# Side-chain swaps in a minibinder for a HAD-IA family hydrolase

The target was a HAD-IA family hydrolase from Cytophagales, possibly a single domain of it.

Target sequence: MNLLFDLDNTLINSEKARQLRTGRQWAKVYAQIPNFDPYDDLIDTLIDVNNKHPIYIITSSPGSYAQRVCSAWNIPHQGLTAYHDTANHKPHPQPFSYTLERYGLDPDECISFGDDVKDIVASQKAGIRSVACLWGAVDVKTLVEAKADHILNTVEELRPFLQSLE

Starting minibinder: QPLPPKSQAYDRAWDVLAEIQQLQEKGLPDAELEAKAEALLSELGPEALEAVEELPAEFFAGHPKQRNQFKRIFRKFLRQ

Modelled complex:
């Protein structure tokens, strides 16, 4: 099963830079990357499962930022689709369909993880099973109401869930 | 798999713009800022320079002084 992950507030807690990113203060965003917070053992879990479950990142953030975050926090991935790779952005399905085409992936062999309604809507429109990840969600109620195919409340639930896909 | 050449160019351009923004925020004299920005731009290949021309509206959104200053520097750089 191919794992398609959002980056910010899904793989890493980047809240310290949220206002800086919105404010287009990119030099200050880069300076904050080492100060982000990991979610429990999430990254270690991904490292453990990466040989059985290829990991792809689909983010609405610029590619340089995403690469810097992944490098700083050792986030494993075989592919990255970033903001400037597509003309249309989440909740539009194009970032997902682009990733499927670029990496030769079957949508039935993919599962998408995200913390925002936009992630759920985009993946569903691309025909990809969706998982709402609550541990980094800003608006949990709205995310739950988006009716993802699965809901993970805590990082601890991820490993048993991935084992159930095997 | 390596990123497409255009994706790599956009990433490099974004980094150069971020570095120039940092220099702008230091309050350097205009001539010193221009020289440092020109040095950064001179290291870019043609695809990254094309991306640097495209990205400032998005990169500097909400920062018109930084954007206008960069555009003047970039026009001068292109004229050599």

Nothing was tested at the bench: all structures and effects on binding were predicted by a model.

## Trial 1: D11H

Against the starting design, which served as the first template, the D11H variant tied on predicted affinity. D11, in the binder's first helix, lay against target G63 and S64 and hydrogen-bonded to Q67 and the S64 backbone. Histidine kept the Q67 bond and added packing there, but gave up the S64 bond, while binder Q21 lost its bond to the backbone of target A27. Gains and losses may have cancelled, and the template stayed unchanged.

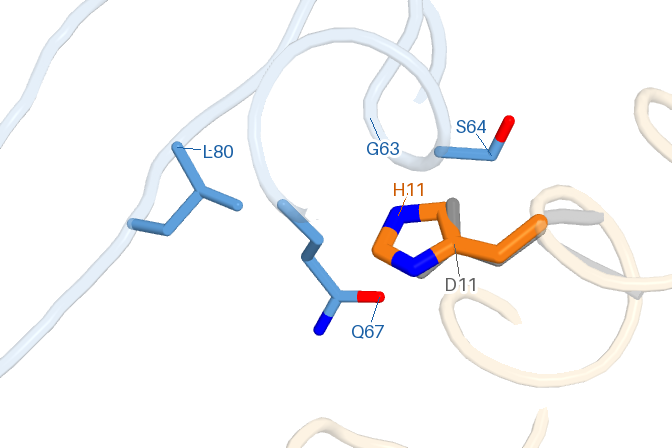
D11H beside target G63, S64, Q67 and L80, with the old side chain in gray, the new one in orange and target residues in blue. The close-ups each come from a single predicted structure, whose polar contacts are dashed; a bond that most other predictions lack is treated as absent in the text.

## Trial 2: W14S

In terms of predicted binding, W14S made the binder far inferior to the template. W14, also in the first helix, rested against target W26, P62 and H84. With serine, the model could not place the binder reliably. Such a small polar side chain presumably could not replace the broad surface of tryptophan's rings.

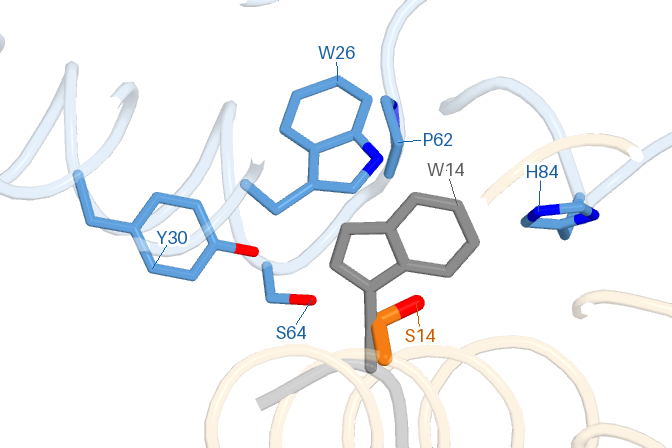
W14S with target W26, Y30, P62, S64 and H84.

## Trial 3: W14I

With W14I in place, the binder was expected to underperform the template badly. Again, no dependable complex emerged. Isoleucine is hydrophobic but branched and compact, so greasiness alone seemed insufficient to span target W26, P62 and H84.

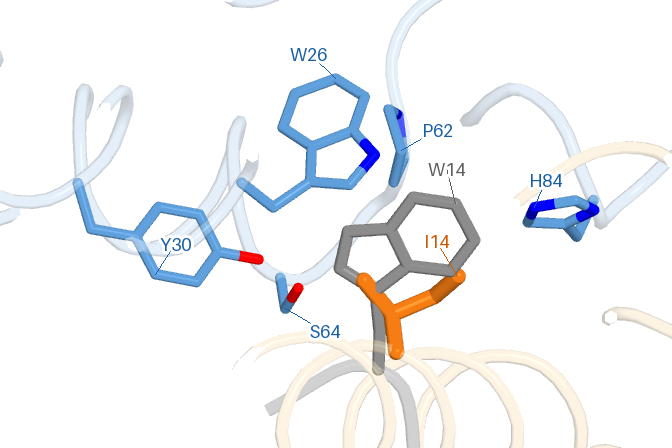
W14I with target W26, Y30, P62, S64 and H84.

## Trial 4: L55H

L55H sharply diminished predicted affinity. L55, in the binder's third helix, sat against target H84, and the histidine variant had no trustworthy bound structure. A polar, rigid ring may have been a poor substitute for leucine's nonpolar surface.

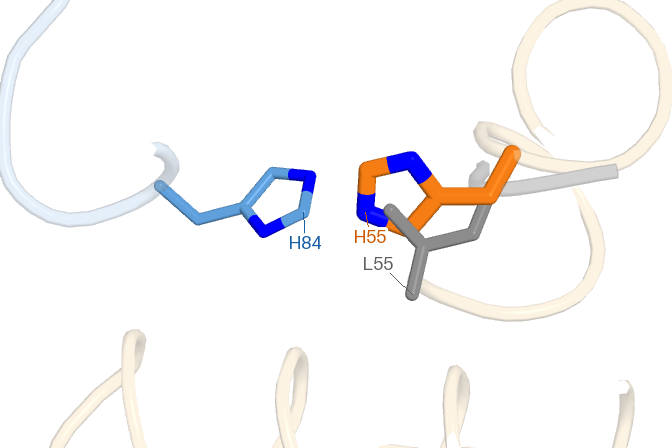
L55H next to target H84.

## Trial 5: E58K

Carrying E58K, the binder was predicted to bind far worse than the template. E58, in the third helix, both touched target H84 and hydrogen-bonded to it. The lysine variant's placement was uncertain, but the swap reversed the charge and removed a hydrogen-bond acceptor, either of which could have mattered.

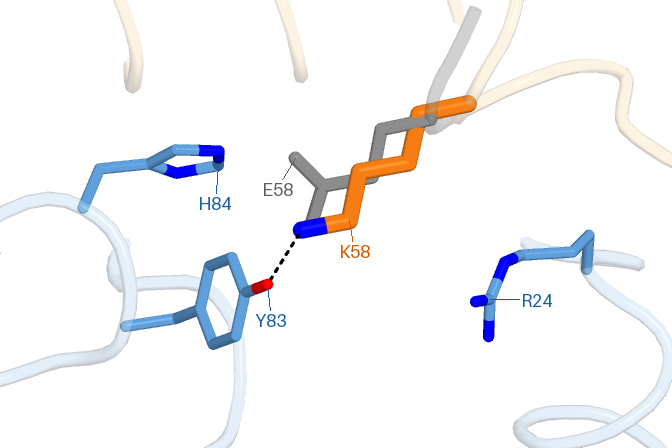
E58K among target R24, Y83 and H84.

## Trial 6: F59H

Against the template, the F59H variant lost heavily on computed affinity. F59, another third-helix residue, leaned on target W26. The model found no convincing arrangement with histidine, whose smaller, more polar ring probably covered that tryptophan less well.

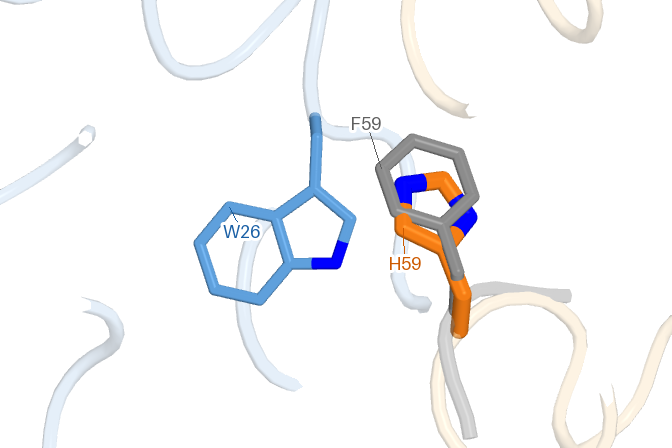
F59H next to target W26.

## Trial 7: W14F

For binding the target, W14F was predicted to make the binder inferior to the template, though the drop was smaller than with serine or isoleucine. This complex was also too uncertain to read contacts from. An aromatic ring may have recovered part of the fit against target W26, P62 and H84, but the site seemed to favor tryptophan's full size.

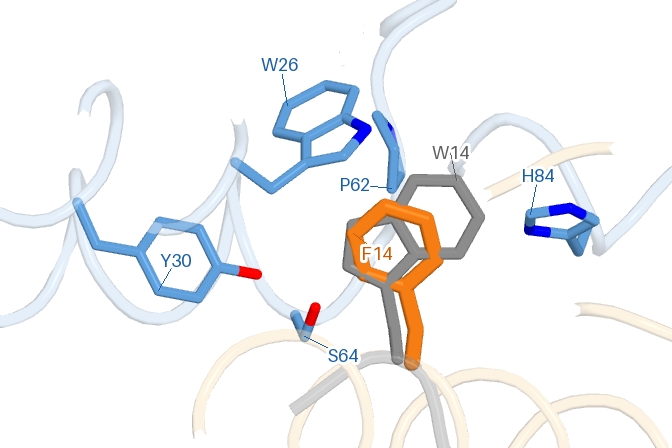
W14F with target W26, Y30, P62, S64 and H84.

## Trial 8: A61G

With A61G in place, the binder appeared in the model to match the template. This binder loop position only grazed target G23 and R24, as either alanine or glycine, so the methyl group probably contributed little. Elsewhere, binder D15 lost its hydrogen bond to target Y30 at no evident cost. The starting design remained the template.

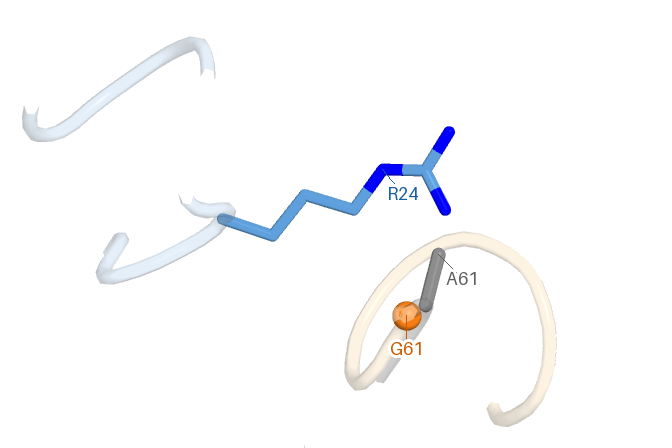
A61G near target R24.

## Trial 9: A18V

A18V greatly enhanced predicted affinity. A18, in the first helix, touched target Y30, whereas valine reached both Y30 and W26. Its extra methyl groups probably filled space beside these aromatic rings and buried more nonpolar surface.

Elsewhere, binder E25 gained a salt bridge to target K28, and binder H63 a hydrogen bond to the backbone of target R24. The bond from binder D15 to target Y30 disappeared. The A18V variant became the template.

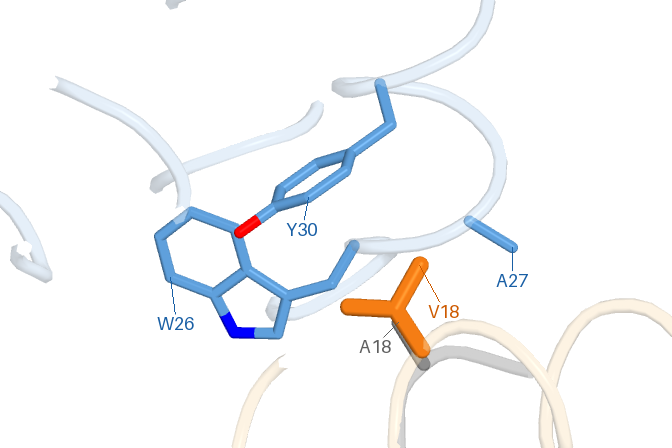
A18V with target W26, A27 and Y30.

## Trial 10: D11I

Carrying D11I, the binder was predicted to bind better than the new template. Isoleucine gave up aspartate's hydrogen bonds to target Q67 and the S64 backbone, and instead nestled against G63, S64 and Q67.

Burying a carboxylate means stripping away its water, a cost that hydrogen bonds do not always repay. Histidine had touched the same residues and only tied, albeit on the earlier template, which suggested that nonpolar character was what helped. D11I was carried forward alongside A18V.

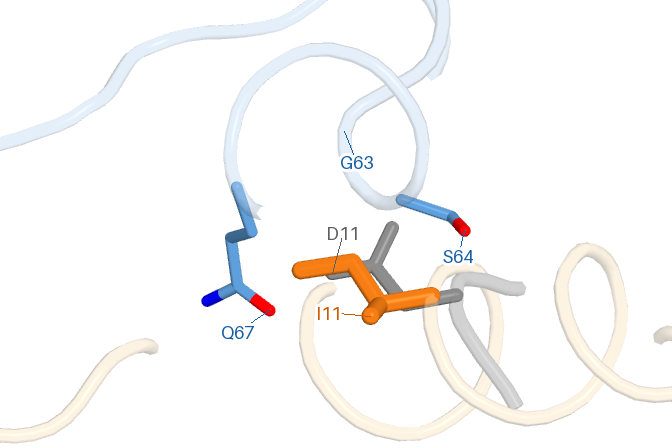
D11I against target G63, S64 and Q67.

## Trial 11: Y10K

Against the template, the Y10K variant lost on predicted affinity. Y10, in the first helix, lay against target H84. Lysine kept that contact and added a hydrogen bond to the H84 backbone, but a flexible chain may have supported the histidine less well than a flat ring.

Distant contacts shifted too. Binder D15, V18 and Q21 gained contacts with target Y30, A27 and R24, respectively. Binder Q22 lost its packing with target A27, E25 its salt bridge to target K28, and H63 its bond to the target R24 backbone. The cause was therefore hard to localize, and Y10 stayed.

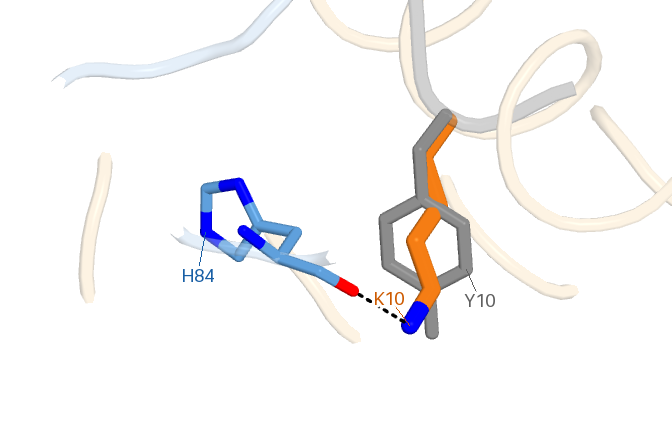
Y10K next to target H84.

## Trial 12: D15E

In terms of modelled binding, D15E put the binder on par with the template. Both acids, at this first-helix position, hydrogen-bonded to target S64 and formed a salt bridge with R68. The site apparently tolerated a longer chain bearing the same carboxylate, and the template kept D15.

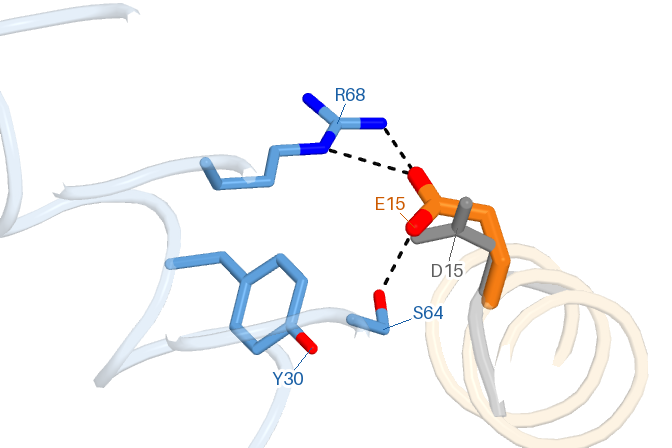
D15E with target Y30, S64 and R68.

## Trial 13: E58I

With E58I in place, the binder was expected to fall far short of the template, and its position on the target was unresolved. Neutral isoleucine thus fared much as positive lysine had, so charge reversal could not be the whole explanation. Both swaps removed the carboxylate that hydrogen-bonded to target H84, making its loss the likelier cause.

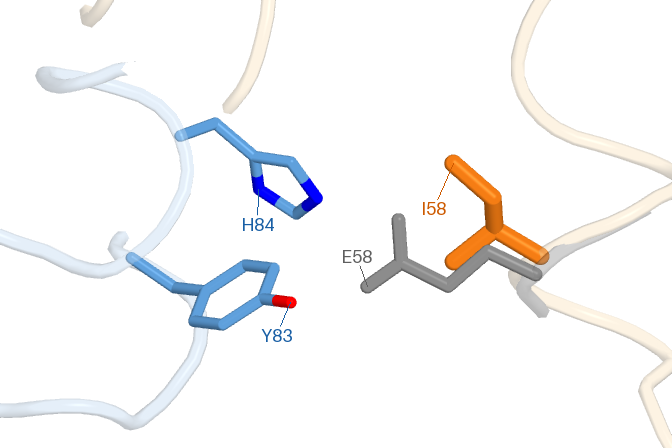
E58I, laid onto the earlier design's pose, with target Y83 and H84.

## Trial 14: S7R

S7R diminished predicted affinity. S7, early in the first helix, hydrogen-bonded to target D85. Arginine lay against D85, formed a salt bridge with it and hydrogen-bonded to the backbone of target L80, but also brought its positive charge close to target R102. That repulsion, with the cost of ordering a long side chain, may have outweighed the new contacts. S7 was retained.

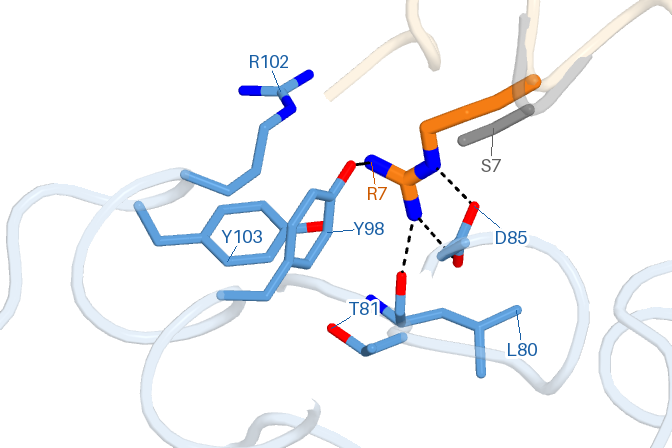
S7R among target L80, T81, D85, Y98, R102 and Y103.

## Trial 15: Q22F

Carrying Q22F, the binder was predicted to bind better than the template. Q22, in the first helix, had rested on target A27, whereas phenylalanine only brushed it. Neighboring binder Q21 gained a hydrogen bond to the backbone of target R24, perhaps through a small shift in seating, but the contacts did not clearly explain the improvement. Q22F was kept.

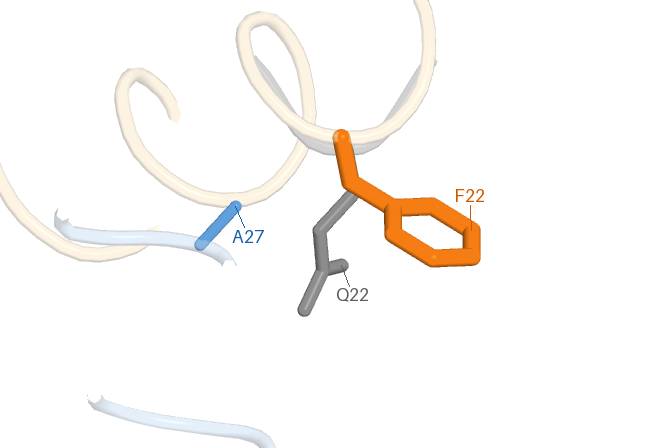
Q22F near target A27.

## The final design: D11I+A18V+Q22F

The best design overall combined D11I+A18V+Q22F. Its interface was modelled with confidence, and it was predicted to bind far better than the starting minibinder.

Final sequence: QPLPPKSQAYIRAWDVLVEIQFLQEKGLPDAELEAKAEALLSELGPEALEAVEELPAEFFAGHPKQRNQFKRIFRKFLRQ

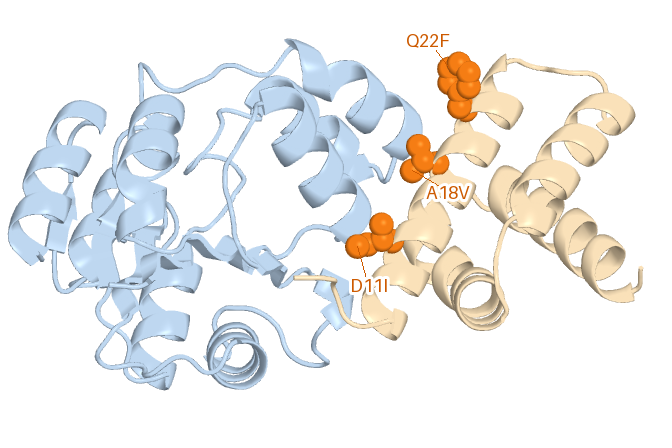
The whole final complex, with the target in pale blue, the binder in pale orange and side chains that differ from the start as orange spheres.

## What this target wants from a binder

The predictions favored a core built around target W26 and H84. Binder W14 spanned both, and in the final model also hydrogen-bonded to target Y30. Around it, they favored phenylalanine at binder position 59 against target W26, and tyrosine at 10, leucine at 55 and a hydrogen-bonding glutamate at 58 against target H84.

Beside that core, branched nonpolar side chains raised predicted affinity: valine at 18 against target W26 and Y30, and isoleucine at 11 against target G63, S64 and Q67. Phenylalanine was preferred at 22, for unclear reasons. Position 15 accepted either acid opposite target R68, and loop position 61 either alanine or glycine.

The model disfavored shrinking W14, putting histidine at 55 or 59, removing the carboxylate at 58 and placing lysine at 10. At position 7 it preferred serine to arginine, whose salt bridge with target D85 came with a like charge nearby at target R102.